Substitutions in a minibinder against a leucine-rich repeat protein

The target was a leucine-rich repeat domain-containing protein from Gammaproteobacteria.

Target sequence: MMIKKSGIVLFTALFLTACHLSPYSISVNDNIVFSPQGQLPEEDFSDPGLQACVNNYLNDNPDESMQSMSLLSCPDAGITTLAGLEQLGNLSLLDLSNNNISDLGPLRELERLRVLRVSNNQIRNIGVLDDLSLLNFIDLSGNASITCRQLDRLEDRLGNTLRRPLSCL

Starting binder sequence: QRHKRRGKGNRTEQLMEDMMEIAREFLRKMRRKNKKGKKNKKDEKRQEEILRLLLAIMRDFFQ

The predicted pose of the binder on its target:
């Protein structure tokens, strides 16, 4: 039995603790170009927005690696391609909302993924999500070009834990 | 037995259990960063977005 005290306590602690950190990093156009912790960017992603988001995460979590991170949120980062994301095999939660993504193929290797937010992108093919059997929440709202057949199939599995776009093809 | 899992009438309960586990893991990471005195404006924004996502999902399923 998990101790669940309460999700409210967990969320409150997150808010209270976020205000009191941490050495600075120097950024140019929201990309970290200098980190006093000594973590240098790696070029594991061809997309500069995705690379910067992952670099910021690793800079803020120096005890973690691309193979150990379980949560990543990169909203509104100008991301267009997810090439290289397959290296983040331990992700359980991924937020890529408000980007310009169309190809979800790199998600195929994220077998531990449980929560996916990709609202407000340009996604058309969601077939890879059928193979991610641990997914139990998906937000696809704001993707106007997904066929109804694909969405109906995914909704048959997820029920009300799928957030559909307002219209489908 | 590979856990018949469920595709199930318990999707909401399974989602809640997963969300609580994810939230606990996230909180533990945040507490470690606070003890190390690490802070970053972009990291604060990301943490807020993850927290808002978790809260929105839980709100939808606590109703």
């Amino acid at each position: 039995m998990m101790i669940k005290k309460s999700g409210i306590v967990l969320f409150t602690a997150l808010f209270l603790t976020a205000c009191h950190l941490s050495p600075y990093s120097i950024s140019v156009n929201d990309n970290i170009v200098f980190s006093p912790q000594g973590q240098l960017p790696e070029e594991d992603f061809s997309d500069p927005g995705l690379q910067a988001c992952v670099n910021n995460y690793l800079n803020d979590n120096p005890d973690e690696s691309m193979q150990s991170m379980s949560l990543l949120s990169c909203p509104d980062a100008g991301i267009t391609t997810l090439a290289g994301l397959e290296q983040l095999g331990n992700l359980s939660l991924l937020d890529l909302s408000n980007n310009n993504i169309s190809d979800l193929g790199p998600l195929r290797e994220l077998e531990r993924l449980r929560v996916l937010r990709v609202s407000n992108n340009q996604i058309r093919n969601i077939g890879v999500l059928d193979d991610l059997s641990l997914l139990n929440f998906i937000d696809l709202s704001g993707n106007a070009s997904i066929t109804c057949r694909q969405l109906d199939r995914l909704e048959d599995r997820l029920g009300n834990t799928l957030r559909r776009p307002l219209s489908c093809l | 037995q590979r856990h018949k899992r469920r595709g199930k009438g318990n999707r909401t309960e399974q989602l809640m259990e997963d969300m609580m586990e994810i939230a606990r893991e996230f909180l533990r990471k945040m507490r470690r960063k606070n003890k190390k005195g690490k802070k970053n404006k972009k990291d604060e924004k990301r943490q807020e977005e993850i927290l808002r996502l978790l809260l929105a999902i839980m709100r939808d399923f606590f109703q």

All structures and effects on binding described here came from computation, and none was measured.

We began with N34T+L53E, which gave a predicted loss. Binder Asn34 lay in a loop and Leu53 in the second helix. Neither the starting design nor this variant could be placed reliably on the target, so no contacts explained the difference. The starting design remained the parent, the best design so far.

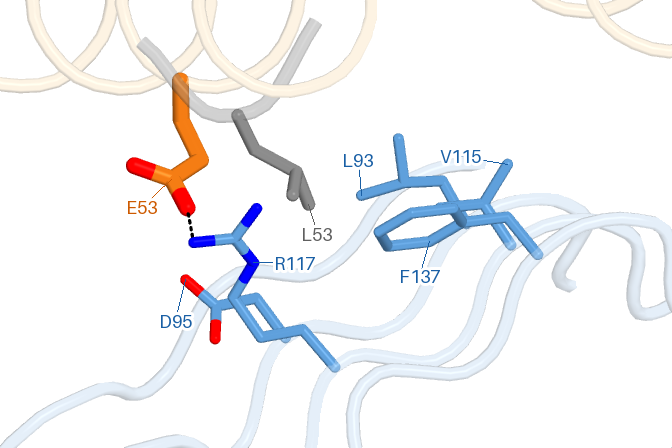
L53E near target Leu93, Val115 and Phe137, with the old side chain gray, the new one orange and target residues blue. Dashes in these pictures mark polar contacts in a single prediction; the discussion ignores those that don't recur across predictions.

A23I+E44R+L54G was also predicted to weaken binding. It enlarged a side chain in the binder's first helix, and reversed a charge and removed a leucine in the second. Glycine tends to destabilize helices, but with the pose still uncertain, that was only a possible cause.

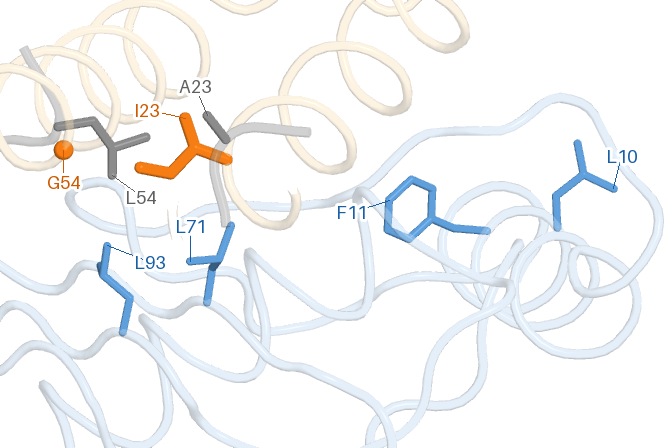
L54G and A23I, with target Leu10, Phe11, Leu71 and Leu93.

For I22R+N34D+I57S, the result was a predicted loss. A hydrophobic isoleucine in each binder helix became polar, and the loop acquired a negative charge. No dependable pose emerged to tell these effects apart.

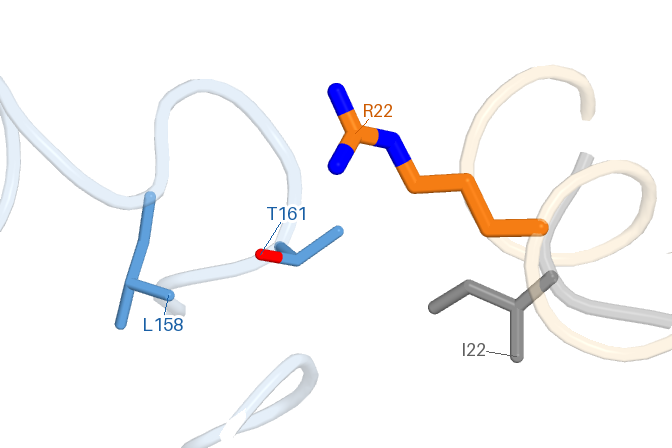
I22R near target Leu158 and Thr161, with the old binder laid onto the new pose.

I22V+K29N+E44M brought a predicted loss as well. It shortened two side chains in the binder's first helix and removed an acid from the second, again without a defined interface to interpret.

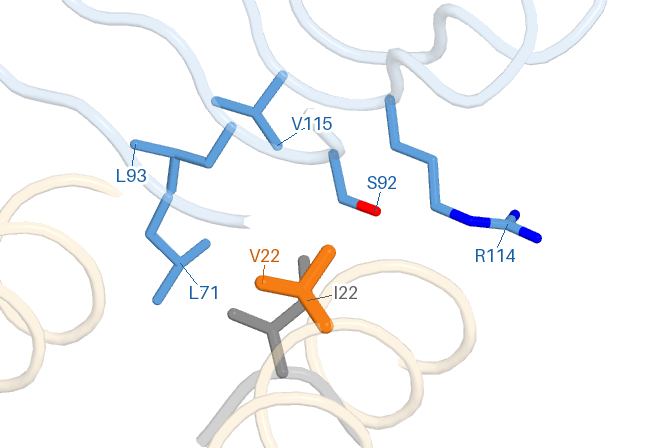
I22V, with target Leu71, Leu93, Arg114 and Val115.

The variant N34K+N40T+L51N was predicted to weaken binding. Two substitutions fell in the binder's loop, and the other made a helical leucine polar. Its placement was unresolved too, and we still had the original parent.

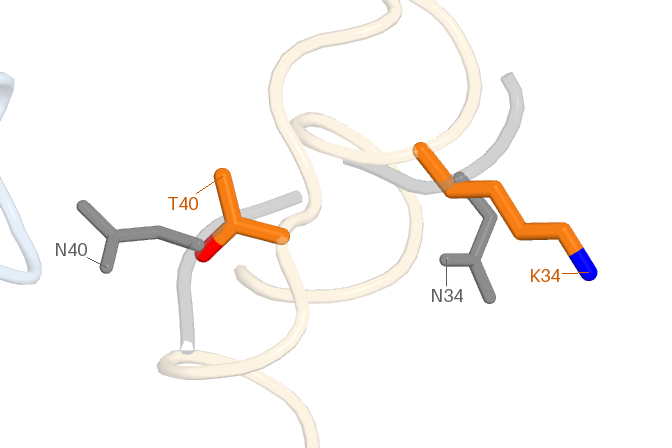
N40T and N34K, with the old binder laid onto the new pose and no target residue close enough to draw.

K41P+E49Q produced a predicted gain and became the parent. Now there was a credible pose, in which binder Gln49, in the second helix, rested against target Pro75. Binder Pro41 had no consistent contact with the target, although proline can suit the beginning of a helix, where it sat. Either that effect on shape or the removal of charges could have helped.

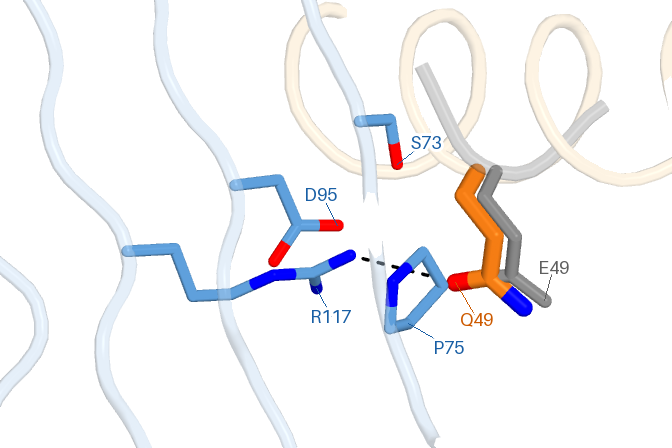
E49Q, with target Ser73, Pro75, Asp95 and Arg117.

On this new parent, D43E+F61G gave a predicted loss. Binder Asp43 had lain against target Asp60 despite their shared negative charge, and glutamate kept the unfavorable pairing while losing the packing. Binder Phe61 had packed against target Phe137, Asn160 and Thr161, whereas glycine only grazed Asn160 and Thr161. The pose shifted, and binder Lys33 found a hydrogen bond to the backbone of target Asp60, but this apparently did not make up for the lost packing.

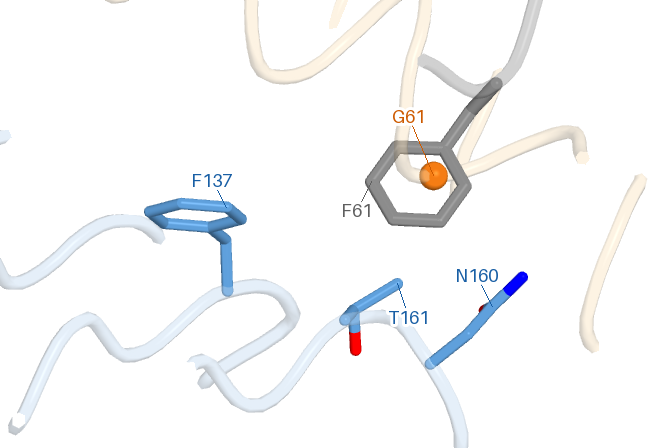
F61G, with target Phe137, Asn160 and Thr161.

A large predicted loss followed from K29I+A56W. Binder Lys29, in the first helix, had hydrogen-bonded to target Tyr57 and Ser70 and formed a salt bridge with Glu64, none of which an isoleucine side chain could do. Binder Ala56 had just brushed target Arg163, and tryptophan may have been too bulky there. The variant had no reliable pose, and either substitution could have been responsible.

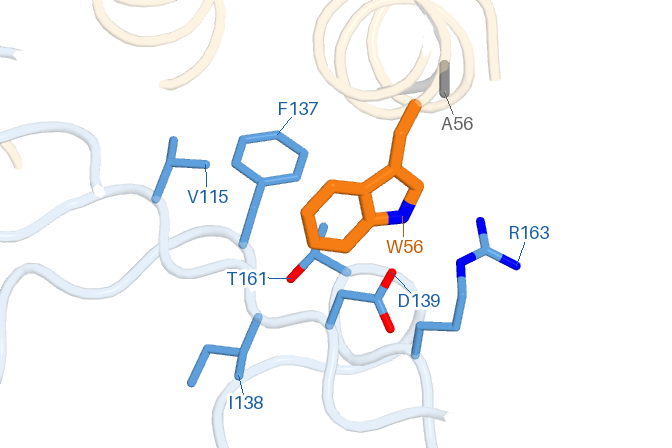
A56W, with target Val115, Phe137, Asp139 and Arg163.

L15I+D18Q was predicted to weaken binding sharply, and its pose also became uncertain. In the parent's first helix, Leu15 had packed against target Asn136 and Thr161, while Asp18 had made a salt bridge with target Arg114 and a hydrogen bond to Asn136. Neutral glutamine could not keep the salt bridge, and isoleucine, which branches closer to the backbone, may have fitted less well than leucine.

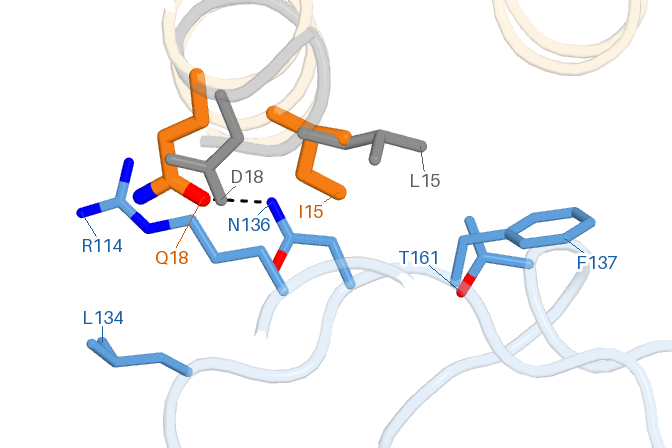
D18Q and L15I, with target Arg114, Asn136, Phe137 and Thr161.

L53F, on its own, was predicted to strengthen binding and was carried forward. Binder Leu53 had touched target Leu93 and Arg117. Phenylalanine kept those partners and also reached Asp95, Val115 and Phe137. These residues lay on the target's strands, and the broad ring presumably covered that surface more fully. Here the gain could be assigned to a single substitution.

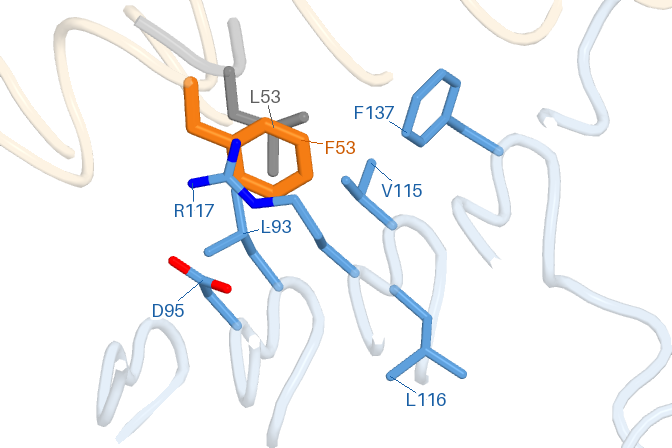
L53F, with target Leu93, Asp95, Val115, Arg117 and Phe137.

With E25T+I50N came a large predicted loss. Binder Glu25 had hydrogen-bonded to target Ser70, and binder Ile50 had packed against target Ser73. Threonine may have been too short for that bond, while asparagine offered less nonpolar surface for packing. The variant could no longer be positioned with confidence.

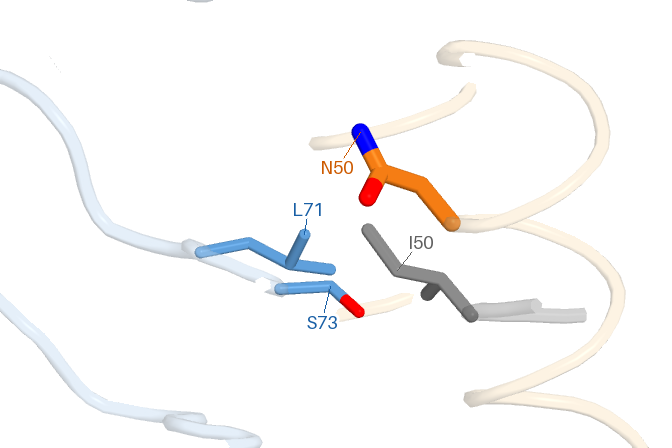
I50N, with target Leu71 and Ser73.

K36Q+F61W was predicted to weaken binding. In the binder's loop, Lys36 had only skimmed target Asp63, and glutamine made no lasting contact. Trp61 gave up the phenylalanine's packing against target Phe137, Asn160 and Thr161 for a glancing touch on Arg163. A salt bridge appeared between binder Arg32 and target Asp63, yet the parent stayed ahead. A larger ring had not meant more contact, which suggested that shape mattered at binder position 61.

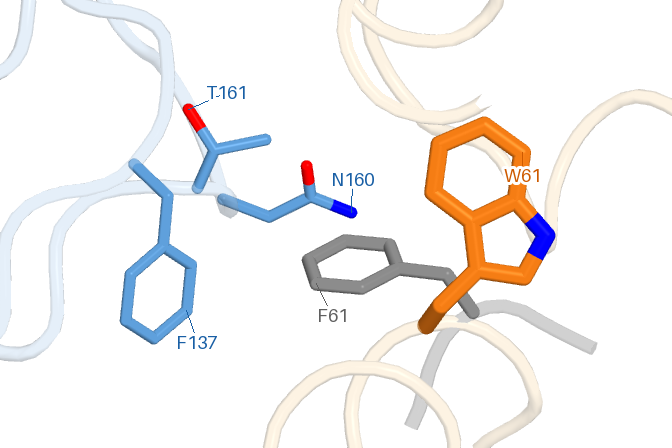
F61W, with target Phe137, Asn160 and Thr161.

E25Y+N40A led to a large predicted loss, with no trustworthy pose. It replaced two hydrogen-bonding binder residues: Glu25, partnered with target Ser70, and the loop's Asn40, partnered with target Asp60. Both variants that replaced Glu25 had now fared badly, hinting that it was useful in this parent, though each carried a second substitution.

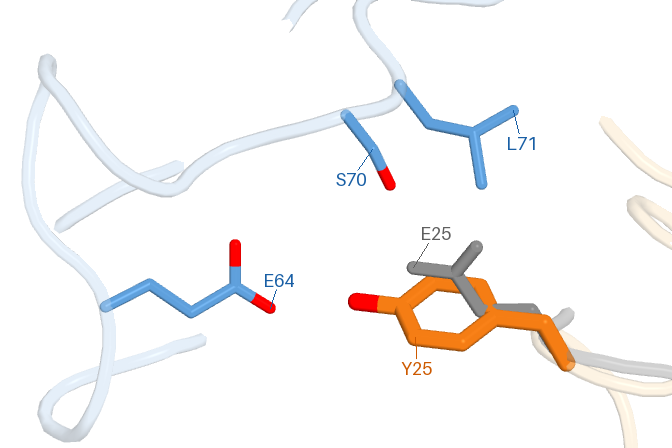
E25Y, with target Glu64, Ser70 and Leu71.

G9A+I22R+D43Q yielded a predicted gain and became the parent. Binder position 9 had no persistent target contact before or after, though alanine generally favors a helix. Binder Ile22 had packed against target Leu93 and Val115. Arginine kept Leu93 and added a hydrogen bond to Ser70, at the price of sitting near the positive Arg114. Binder Gln43 still lay against target Asp60, now without the charge repulsion.

The pose also moved. Binder Thr12 gained a hydrogen bond to target Asn136, binder Leu15 traded target Phe137 and Thr161 for Arg114 and Val115, and binder Arg11 left target Leu158. Relieving the repulsion was a plausible benefit, but no substitution was isolated. I22R had earlier been part of a predicted loss, with different companions and a different parent.

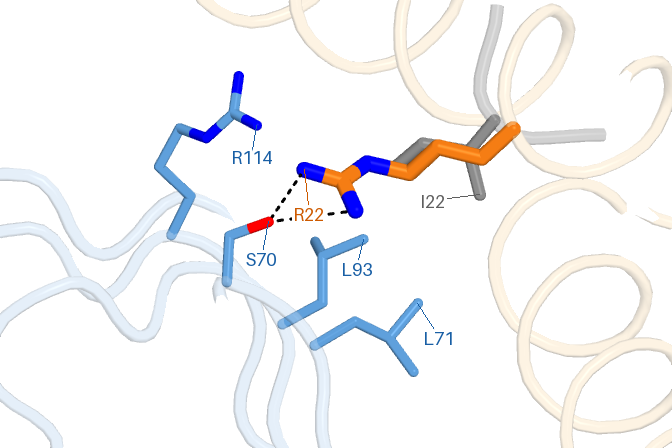
I22R with target Ser70, Leu71, Leu93 and Arg114, the old binder laid onto the new pose.

I50Y+D60Y was predicted to strengthen binding, and both tyrosines were kept in the binder's second helix. Ile50 had by then been packing against target Tyr57 and Leu71. Tyr50 extended this to Leu72 and Ser73 and hydrogen-bonded to the Ser73 backbone. The binder's Asp60 had touched target Phe137 and made a salt bridge with Arg163, but also sat near the negative Asp139. Tyr60 exchanged both charge interactions for packing across target Phe137, Asn160, Thr161 and Arg163, with a hydrogen bond to the Asn160 backbone.

Elsewhere, binder Phe26 and Phe53 picked up target Leu71, while binder Leu54 lost it and Phe53 lost target Leu94. Each tyrosine appeared to combine wider coverage with a polar anchor, though their shares of the gain were unknown.

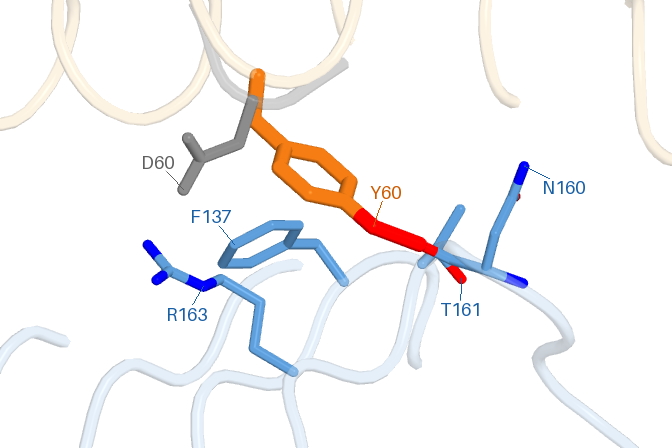
D60Y, with target Phe137, Asn160, Thr161 and Arg163.

K8R left predicted binding essentially unchanged, so the parent was retained. In the binder's first helix, arginine made the same hydrogen bond to the backbone of target Leu158 that lysine had, suggesting that either long, basic side chain could serve. Binder Tyr60 lost its contacts with target Asn160 and Thr161, with no evident net cost.

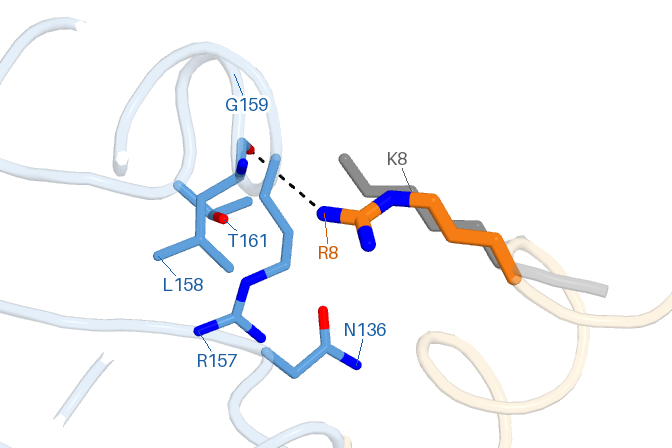
K8R, with target Arg157, Leu158, Gly159 and Thr161.

Q49W, in turn, caused a large predicted loss. Binder Gln49 had hydrogen-bonded to the backbone of target Ser73 while resting against Pro75. With tryptophan there was no convincing pose. The rigid ring probably could not reproduce the amide's bond and may have crowded the site.

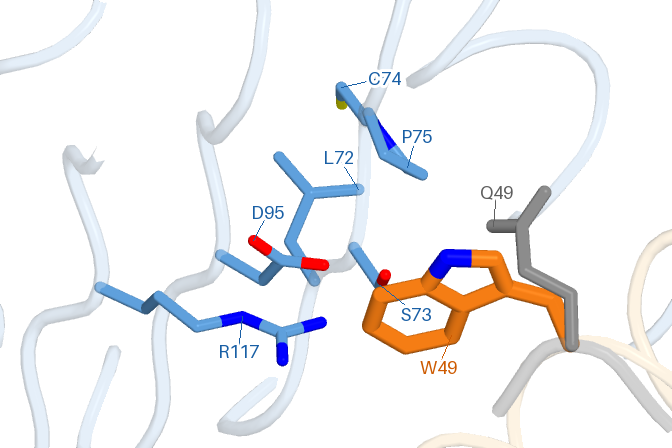
Q49W with target Ser73, Pro75, Asp95 and Arg117, the variant laid onto the earlier design's pose.

T12V was predicted to weaken binding greatly, leaving the pose undefined. Binder Thr12 had hydrogen-bonded to target Asn136. Valine has almost the same shape, with a methyl group in place of the hydroxyl, so the result pointed to that hydrogen bond as an important anchor for the first helix.

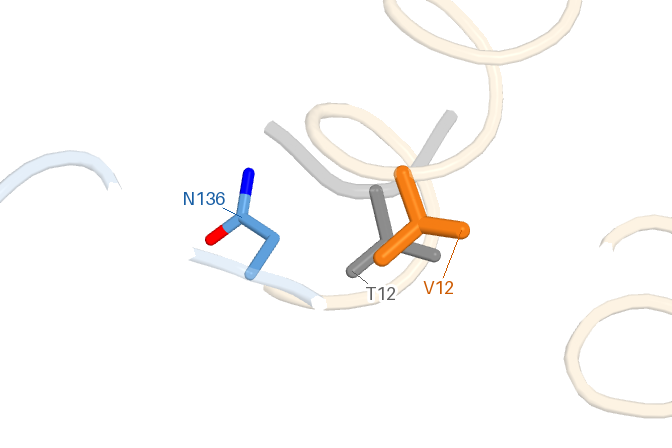
T12V, with target Asn136.

For Y60R+F61Y, we saw a large predicted loss and no dependable pose. Binder Tyr60 and Phe61 had both packed against target Phe137 and Thr161, with Tyr60 also reaching Asn160 and Arg163. Arginine would have brought a positive charge near target Arg163, and the added hydroxyl at position 61 may not have fitted. The two effects could not be separated.

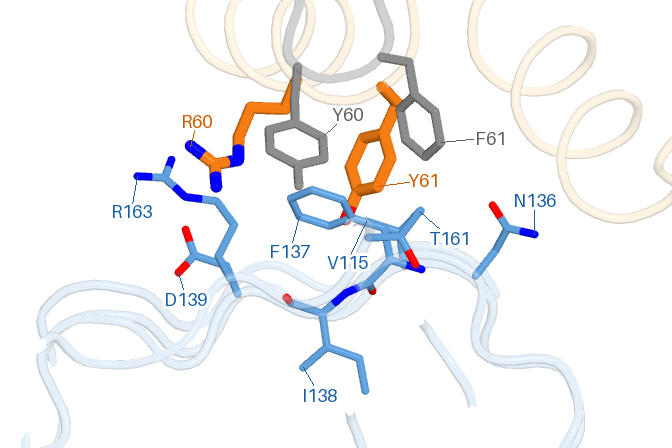
Y60R and F61Y with target Phe137, Asp139, Thr161 and Arg163, the variant laid onto the earlier design's pose.

The best design overall was therefore the parent that emerged from I50Y+D60Y. It carried G9A+I22R+K41P+D43Q+E49Q+I50Y+L53F+D60Y, had a confidently modelled interface, and showed a large predicted gain over the start.

Final binder sequence: QRHKRRGKANRTEQLMEDMMERAREFLRKMRRKNKKGKKNPKQEKRQEQYLRFLLAIMRYFFQ

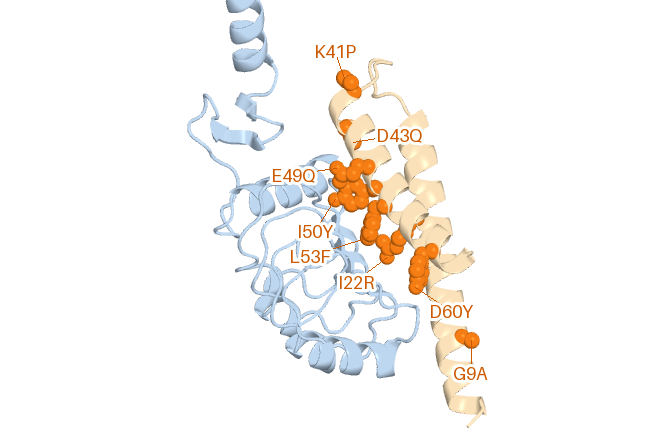
The whole final complex, with the target pale blue, the binder pale orange and the side chains that differ from the start as orange spheres.

So what did this target want? The predictions favored an aromatic, hydrophobic face on the binder's second helix: Tyr50 against target Tyr57 and Leu71 through Ser73, Phe53 over Leu93 and Val115, and Ile57, Tyr60 and Phe61 around Phe137. The support was most direct for Phe53. From the first helix, binder Leu15, Met19 and Phe26 added packing against target Val115, Leu93 and Leu71, respectively.

Around that face, they favored well-placed polar groups on the binder: a hydroxyl at position 12 for target Asn136, glutamine at 49 for the Ser73 backbone, and lysine or arginine at 8 for the Leu158 backbone. With less certainty, they favored an acid at 18 for target Arg114, arginine at 22 for Ser70, and neutral glutamine at 43 beside target Asp60, which formed a salt bridge with binder Arg46.

The clearest things to avoid in the binder were valine at 12 and tryptophan at 49. Combined substitutions also cautioned against an acid at 43, asparagine at 50, tryptophan at 56, arginine at 60, and replacing Glu25, Lys29 or Phe61. Larger rings accompanied predicted gains where they spread over more of the target while preserving its polar anchors, and bulk alone was not enough.